The target was an ASCH domain-containing protein from Bacteroidales.

Target sequence: MVTIRESDKIIFVNIKNSYEALRNNDRSNPLYRDSVYNCTIKYWRIANEKASAATHILGCYKGKVIEVVRIKSVSSVPSGEYAGRKIFEGIEERQSPYMGLDIRELFDRLANFNTKYWNF

Starting binder sequence: SLEKEYLRALEKEVEPALEEAMEIAKSPDEMADIIEELGKQDAQAASVMLDLLLQYMDQGPKMTPEEDKRLFELEAKLQAQVAKDKAARQ

Predicted complex (target, then binder):
């Protein structure tokens, strides 16, 4: 079992719908993003305090981590449909020990989740 | 920490109430009204309920920017009240 470092403040995001749109090349889907990275970093309703504190944002599909981003900067969408939502720019860490982590062991409830927090 | 353990326990107590509210509320504004009213009685519980709402809300473009803005402003208001309540207990 991979142990999460106590210093890592992790946002887990459910990328099921955006990732399936990407895999199916369904560009008409409003959740379509052009990469797993973009599925993971955009456009989340996350409080400013948590967004500023986060060290990592991890994309989850079917309860497992499939993308790891070490956050370098956080911004808010300035206008439009996603105004106020967050973008978490960073560095993909495809060799991270967090890749493949089964988050169903970390949280009591995952049905219909969009975001979950660890170590905050 | 004991605070983190307390907040996790509070989440488990609040979650059923949030689920009931989501079945009753017909709009994001009605959800915000419910959470704001709870905040008058218990700012910490309302803050937790709002945080849970944000964790489970669809991230798609179902709400207007004005509705999203209201939720973010309510969050800031509740966090400020939680801090005031915490200071008053000391």
């Amino acid at each position: 079992m991979v142990t999460i470092r106590e210093s890592d403040k992790i946002i887990f995001v459910n990328i099921k719908n955006s990732y399936e749109a990407l895999r199916n090349n369904d560009r008409s889907n409003p959740l379509y993003r052009d990469s797993v990275y973009n599925c993971t970093i955009k456009y989340w309703r996350i409080a400013n305090e948590k967004a500023s504190a986060a060290t990592h944002i991890l994309g989850c599909y079917k309860g497992k981590v499939i993308e790891v981003v070490r956050i370098k900067s956080v911004s808010s969408v300035p206008s439009g449909e996603y105004a106020g939502r967050k973008i978490f720019e960073g560095i993909e860490e495809r060799q991270s020990p967090y890749m493949g982590l089964d988050i169903r062991e970390l949280f009591d409830r995952l049905a219909n989740f969009n975001t979950k927090y660890w170590n905050f | 920490s004991l605070e983190k353990e307390y907040l996790r326990a509070l989440e488990k107590e609040v979650e059923p109430a949030l689920e009931e509210a989501m079945e009753i509320a017909k709009s994001p504004d009605e959800m915000a009204d419910i959470i704001e009213e709870l905040g008058k009685q218990d700012a910490q519980a309302a803050s937790v309920m709002l945080d849970l709402l944000l964790q489970y809300m669809d991230q798609g473009p179902k709400m207007t920017p004005e509705e999203d803005k209201r939720l973010f402003e309510l969050e800031a208001k509740l966090q400020a009240q939680v801090a005031k309540d915490k200071a008053a207990r000391q």

All structures and outcomes here came from computational predictions, and none was confirmed by experiment.

Round 1 made Gly60Thr in a binder loop. The starting design, which served as the first parent, had no reliable placement on the target, so the glycine had no assignable contacts. With the edit, the binder was predicted to grip about as tightly as before. Adding a small, branched side chain left the placement uncertain, and the edit was not kept.

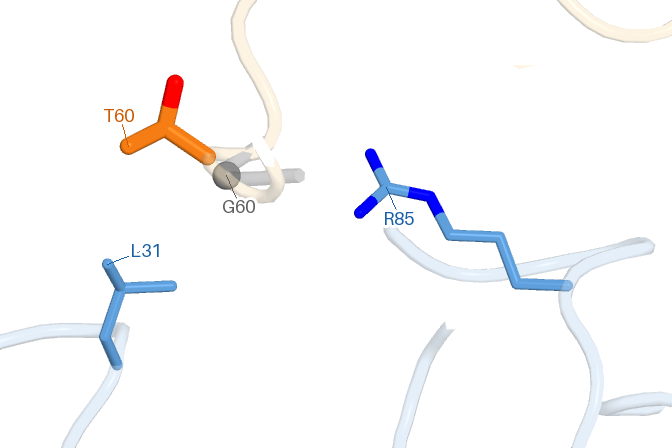
Gly60Thr, with the old residue in gray, the new one in orange, and target residues Leu31 and Arg85 in blue. Throughout, dashed lines are the polar contacts of just the one model drawn; some don't hold up in repeat predictions, and the text doesn't count them.

Round 2 tried Gln55Trp in the binder's third helix, where the glutamine's partners were likewise unknown. The modelled interface was worse than the parent's. The large aromatic ring brought no settled binding mode, so there were no contacts to explain the decline.

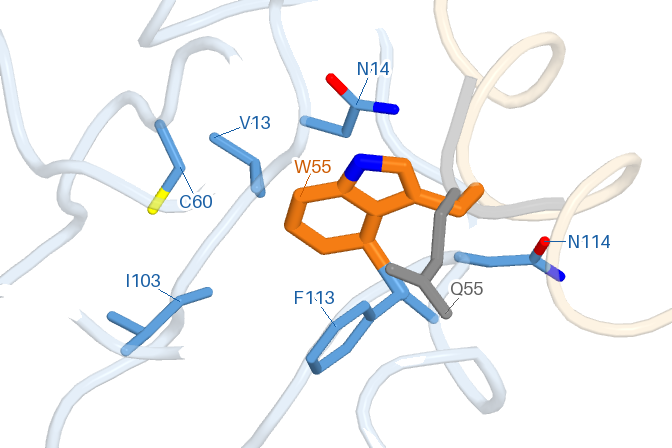
Gln55Trp, with the parent laid onto the variant's pose, near target residues including Val13, Phe113 and Asn114.

Round 3 moved one residue along the helix with Tyr56Phe, removing the hydroxyl from a tyrosine with no known partners. Engineered into the parent, the edit roughly preserved predicted binding. The phenylalanine could be placed against target Arg109 and Phe113, but this packing brought no clear advantage, and the parent stayed unchanged.

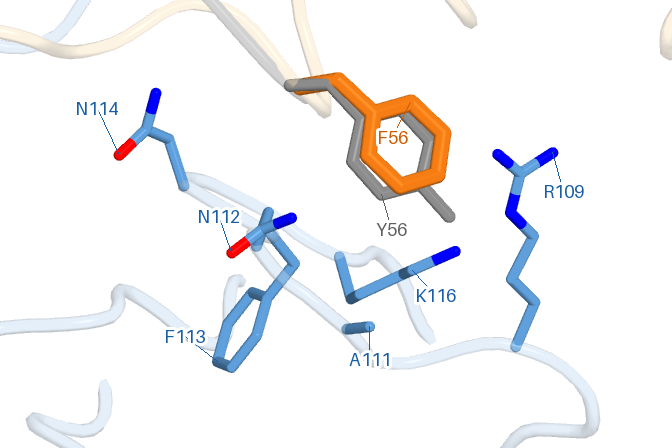
Tyr56Phe among target residues including Arg109, Phe113 and Lys116.

Round 4 made Gln55Glu, exchanging the still unplaced glutamine for an acid of similar size. Predicted affinity diminished relative to the parent. The variant could not be positioned reliably either, which left open whether the negative charge met an unfavorable partner.

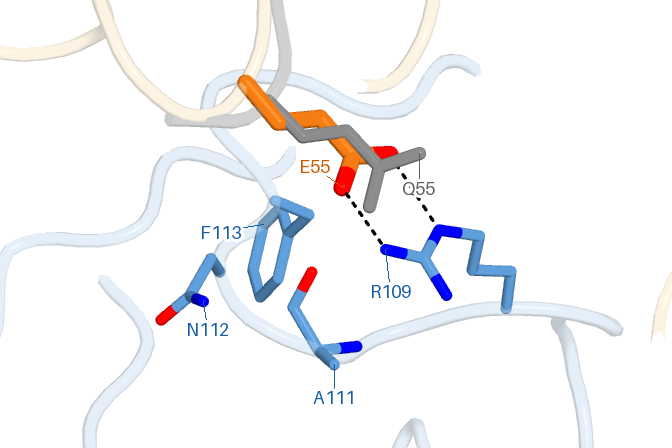
Gln55Glu, with the parent superposed on the variant's pose, beside target Arg109, Ala111, Asn112 and Phe113.

Round 5 combined a loop edit with one in the binder's fourth helix, Gly60Val/Phe72Asp. Neither original residue had dependable contacts. Once both were replaced, the binder was expected to hold the target more loosely than the parent did. Its position remained unresolved, and the cost could have come from the stiffer loop, the exchange of a ring for a charge, or both.

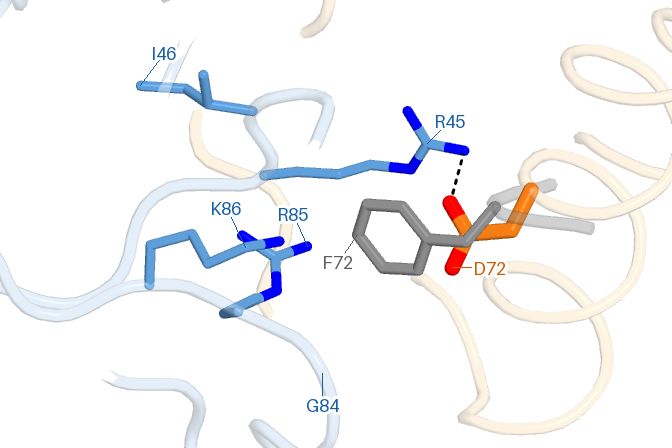
Phe72Asp with target Arg45, Ile46, Gly84, Arg85 and Lys86.

Round 6 put a positive charge into the binder loop with Gln59Lys, at another position with undefined contacts. The interface was predicted to be poorer than the parent's. No trustworthy arrangement emerged to show why, and the glutamine stayed.

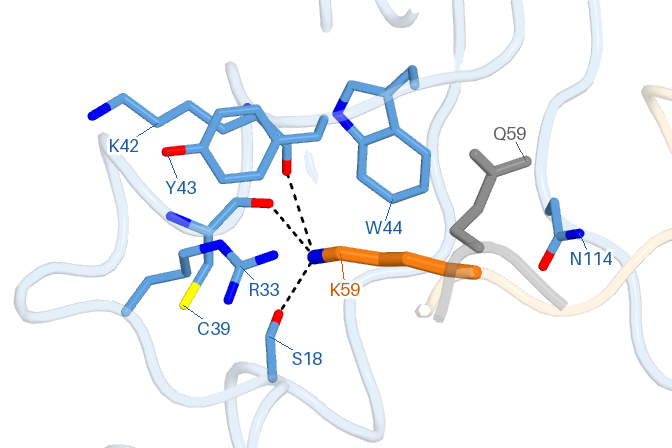
Gln59Lys among target residues including Arg33, Lys42, Tyr43 and Trp44.

Round 7 made Leu54Tyr in the third helix, replacing a leucine whose partners could not be assigned. The edit greatly tightened predicted binding. The binder now took up a definite position, with Tyr54 lying against target Arg45 and its backbone hydrogen-bonded to target Asn114. An aromatic ring offers a broad face to an arginine side chain, which may have helped to seat the binder. This variant became the parent.

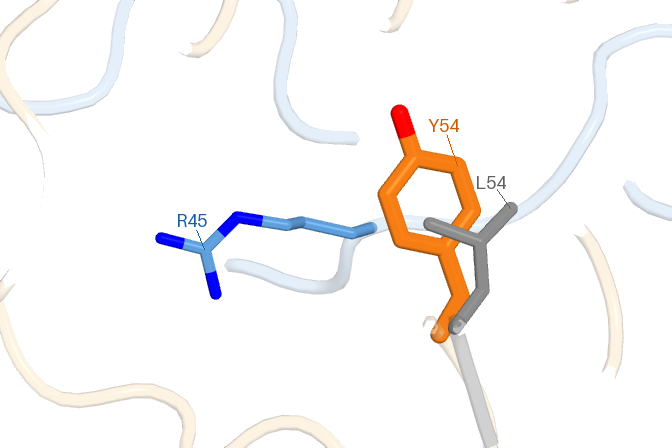
Leu54Tyr beside target Arg45.

Round 8 introduced Tyr56Lys. In the new parent, this tyrosine rested on target Phe113 and hydrogen-bonded to target Lys116. Predicted affinity improved with the edit. The lysine only grazed target Asn112 and Asn114, so its own contacts did not explain the gain, although removing a bulky ring may have let the helix settle better. Lys56 was carried forward with Tyr54.

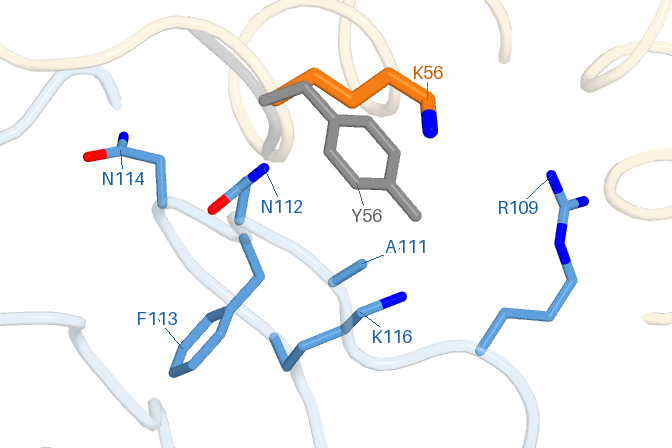
Tyr56Lys with target residues including Asn112, Phe113, Asn114 and Lys116.

Round 9 tested Tyr54Leu/Asp58Gly. Binder Tyr54 touched target Arg45 and Asn114, while Asp58, in the binder loop, hydrogen-bonded to the same arginine through its backbone. With both edits, the predicted grip was far looser than the parent's. Leu54 lay against target Arg45 and Ala47, and Gly58 kept the backbone bond. Although new contacts formed elsewhere, binder Glu15 lost a salt bridge to target Arg109, and binder Gln55 no longer packed against target Thr115. This round alone could not divide the blame.

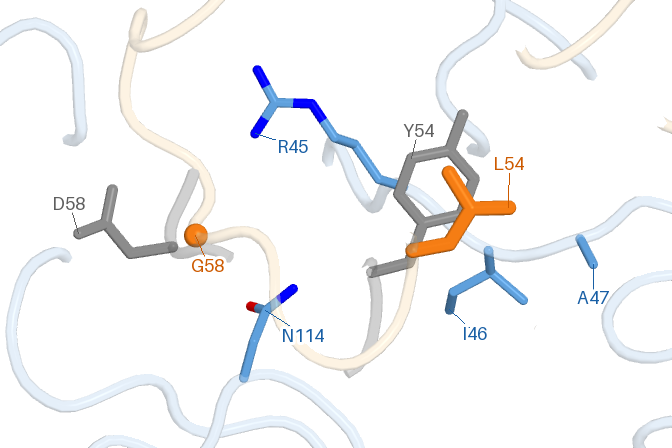
Tyr54Leu/Asp58Gly with target Arg45, Ile46, Ala47 and Asn114.

Round 10 shortened two side chains with Met63Ala/Glu75Asp. The loop methionine only brushed target Arg45, whereas the glutamate, in the fourth helix, rested on target Ala47 and hydrogen-bonded to the backbone of target Asn48. The computed interface was much worse than the parent's. Ala63 still brushed the arginine, and Asp75 kept the packing without the hydrogen bond. Binder Tyr54 gained contact with target Ile46, but the Glu15 salt bridge disappeared. The shorter acid was a possible cause, though it had not been tested alone.

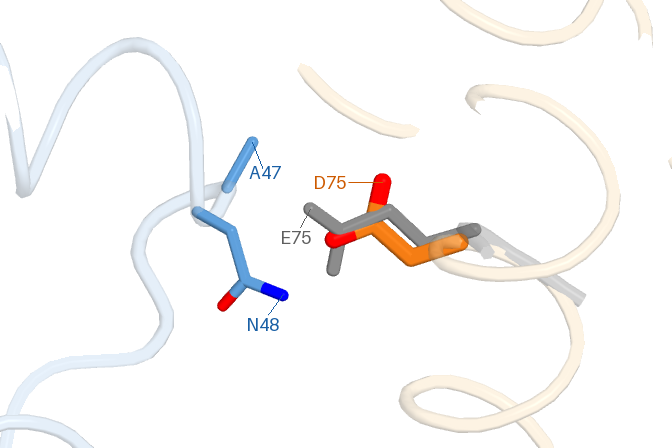
Glu75Asp beside target Ala47 and Asn48.

Round 11 made Gln59Val. This loop glutamine hydrogen-bonded to the target backbone at Lys42 and Tyr43, leaned on target Trp44, and bonded through its own backbone to target Arg85. Built into the parent, the edit sharply loosened predicted binding. The binder lost its defined position, probably because a short, nonpolar valine could supply neither the reach nor the hydrogen bonds of the amide.

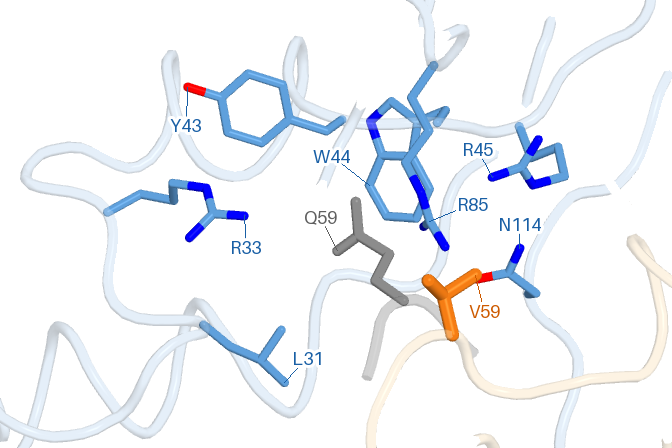
Gln59Val among target residues including Tyr43, Trp44 and Arg85.

Round 12 turned to the binder's first helix with Glu15Asp, at the residue that paired with target Arg109. Predicted affinity fell far below the parent's. The aspartate made no lasting contact with the target, and binder Tyr54 lost its backbone bond to target Asn114. With one methylene fewer, the acid apparently could not reach the arginine in this arrangement.

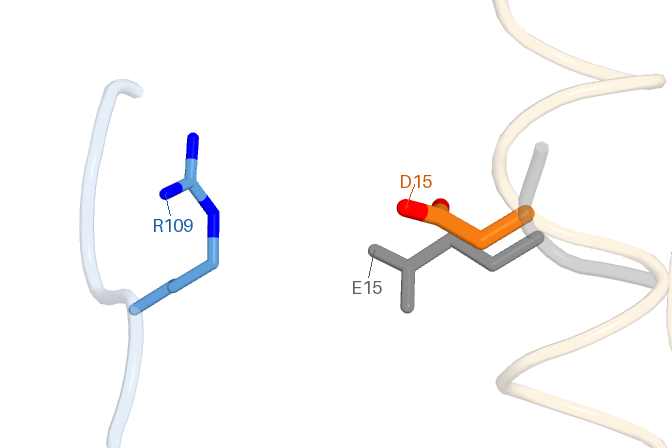
Glu15Asp and target Arg109.

Round 13 combined Asp58Gly/Glu75Asp, altering residues that met target Arg45 and target Ala47 and Asn48, respectively. The edited binder was expected to grip far more weakly than the parent. Yet Gly58 retained its backbone bond, Asp75 touched both of the glutamate's partners and added a hydrogen bond to Asn48, and binder Tyr54 spread onto target Ile46 and Ala47. Only the packing of binder Gln55 against target Thr115 was lost, so the contacts gave little account of so large a decline.

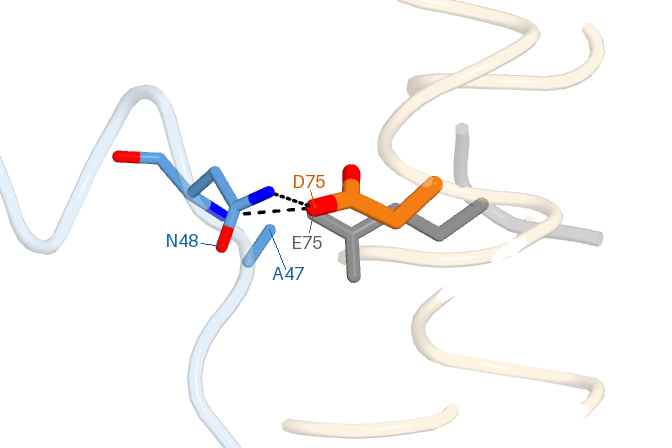
The Glu75Asp edit of this pair, with target Ala47 and Asn48.

Round 14 made Tyr54Leu alone, removing the ring that lay against target Arg45. The modelled interface was far poorer than the parent's. Leucine still touched the arginine, now joined by binder Asp68, but the backbone bond to target Asn114 and the binder's Glu15 salt bridge were gone. An aliphatic side chain seemed a poor substitute for the ring, and this edit could by itself have explained round 9.

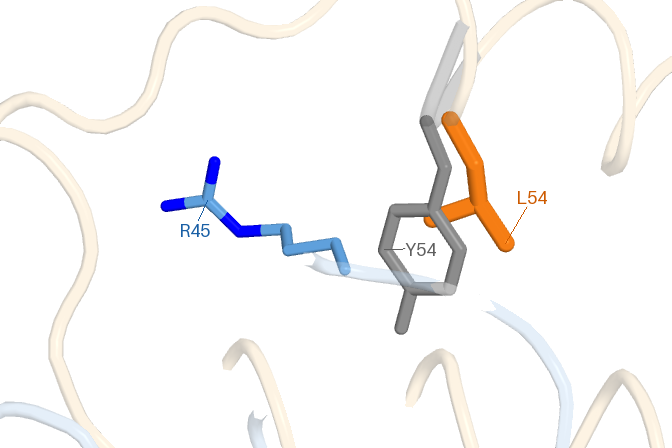
Tyr54Leu beside target Arg45.

Round 15 introduced Gln55Lys. In the parent, the glutamine nestled against target Thr115 and Tyr117, and its backbone hydrogen-bonded to the target backbone at Asn114 and Thr115. The edit greatly weakened predicted binding, and the variant could no longer be placed with confidence. Since tryptophan and glutamate had also fared badly in the starting design, the site appeared to prefer a neutral side chain of moderate size.

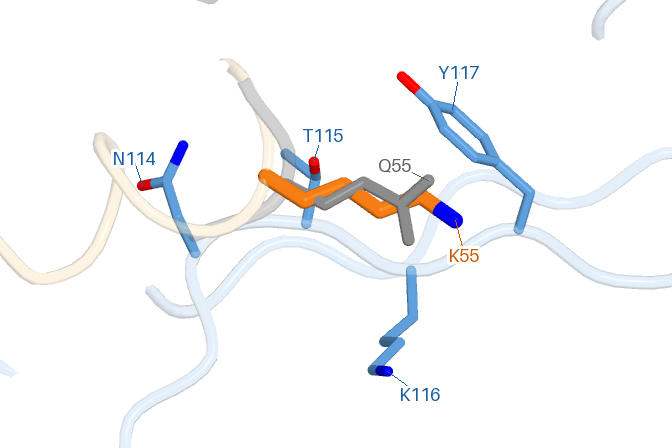
Gln55Lys, with the variant laid onto the parent's pose, beside target Asn114, Thr115, Lys116 and Tyr117.

Round 16 paired Tyr54Leu/Glu75Asp, changing the tyrosine at target Arg45 and the glutamate at target Ala47 and Asn48. Computed affinity was greatly diminished. Leu54 touched target Arg45 and Ala47, and Asp75 preserved the glutamate's contacts, but the bond from position 54 to target Asn114 and the binder's Glu15 salt bridge were again missing. Loss of the ring was probably sufficient to cause the drop.

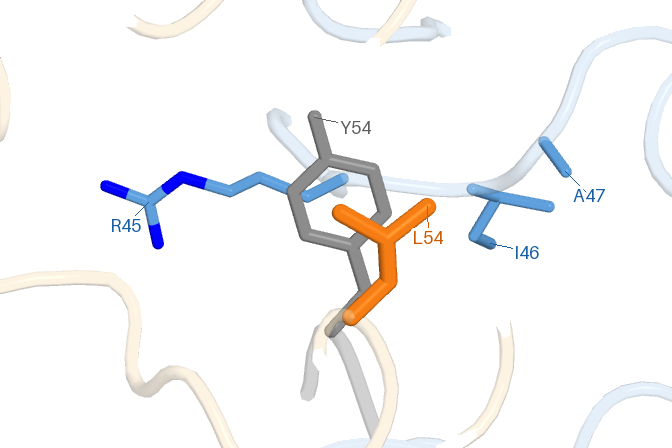
Tyr54Leu with target Arg45, Ile46 and Ala47.

Round 17 joined two loop edits, Asp58Gly/Met63Ala. The aspartate bonded to target Arg45 through its backbone, and the methionine made only glancing contact with that arginine. With both replaced, the binder was predicted to grip more tightly than the parent, and the variant became the new parent.

Both positions kept their contacts. Elsewhere, binder Lys4 gained a hydrogen bond to the backbone of target Asn119, and binder Tyr54 extended onto target Ile46 and Ala47. The binder gave up its Glu15 salt bridge, along with the Tyr54 backbone bond and the Gln55 backbone-to-backbone bond to target Asn114, so these were evidently not indispensable. A trimmer, more flexible loop may have allowed a better overall fit, but neither edit could be credited alone.

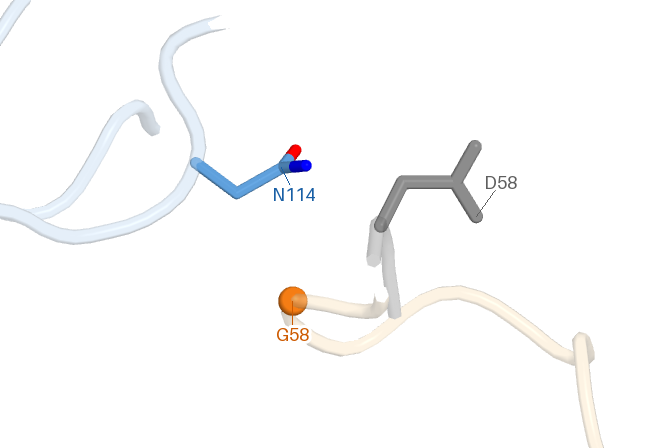
Asp58Gly with target Asn114.

Round 18 added two acids with Tyr54Asp/Ala63Asp. The tyrosine covered target Arg45, Ile46 and Ala47, while the alanine scarcely reached Arg45. The predicted interface was far worse than the parent's, and no dependable binding mode remained. Negative charge near the arginine apparently could not replace the ring's packing, although Asp63 may have shared the blame.

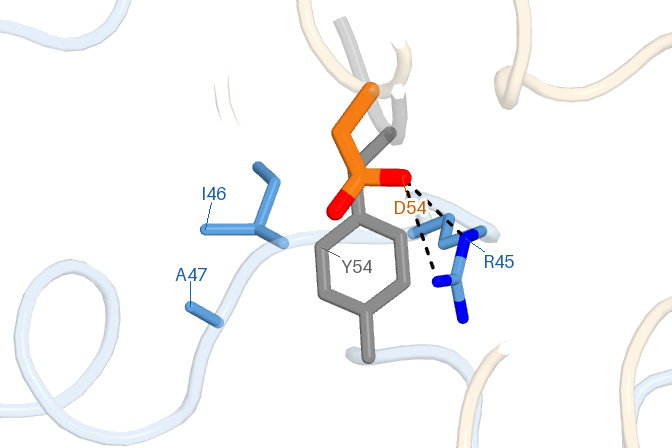
Tyr54Asp with target Arg45, Ile46 and Ala47.

Round 19 made Glu75Asp alone, where the glutamate still rested on target Ala47 and bonded to the backbone of target Asn48. Engineered into the parent, the edit loosened predicted binding by a wide margin. Aspartate kept both interactions and added packing and a hydrogen bond with Asn48, so lost contacts were not the explanation. The shorter side chain may have drawn the helix into a less favorable position, and aspartate also suits helices less well. Either effect could have contributed in rounds 10, 13 and 16.

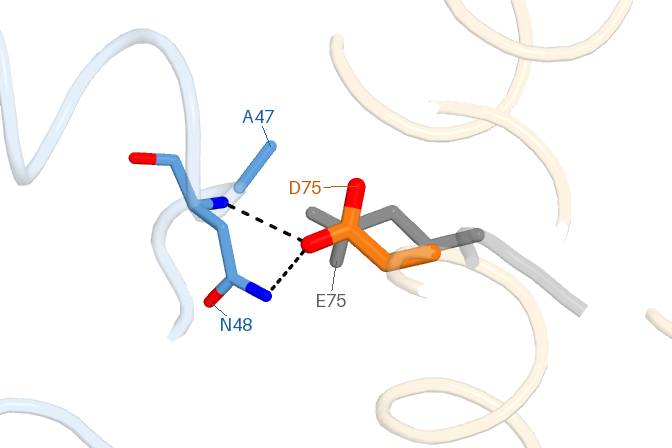
Glu75Asp next to target Ala47 and Asn48.

The best design of the series was that of round 17. It carried Leu54Tyr/Tyr56Lys/Asp58Gly/Met63Ala and was predicted to bind far better than the starting design, with a confidently modelled interface.

Final binder sequence: SLEKEYLRALEKEVEPALEEAMEIAKSPDEMADIIEELGKQDAQAASVMLDLLYQKMGQGPKATPEEDKRLFELEAKLQAQVAKDKAARQ

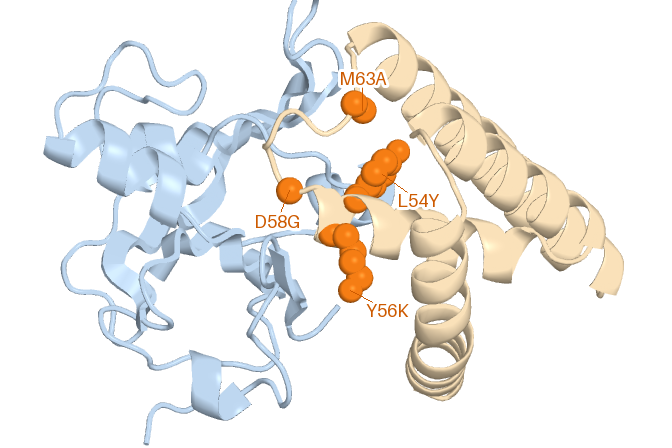
The final complex, with the target in pale blue, the binder in pale orange, and side chains that differ from the start as orange spheres.

Taken together, the predictions favored a binder whose third helix, following loop and fourth helix gathered around target Arg45. The best-supported choices were an aromatic tyrosine at binder position 54, covering target Arg45 to Ala47, a neutral glutamine at 55 against target Tyr117, and a full-length glutamate at 75, reaching target Ala47 and Asn48. Position 59 was best served by glutamine, which in the final model lay against target Leu31 and Trp44 and hydrogen-bonded to target Arg33. Lysine was preferred to tyrosine at 56, and glycine at 58 and alanine at 63 were favored as a pair.

Other contacts in the final model were never tested in isolation. Binder Asp68 formed salt bridges with target Arg45 and Arg85, binder Asp51 paired with target Lys50, and binder Phe72 covered target Gly84 and Arg85. Binder Lys4 reached target Asn119 and Phe120, despite lying near the like charge of target Lys9.

The predictions argued against losing the ring at binder position 54, putting charge or bulk at 55, using valine or lysine at 59, and shortening the glutamate at 75, or at 15 while it paired with target Arg109. On this surface, they favored side chains of suitable shape and length over those that merely kept a charge or added contacts.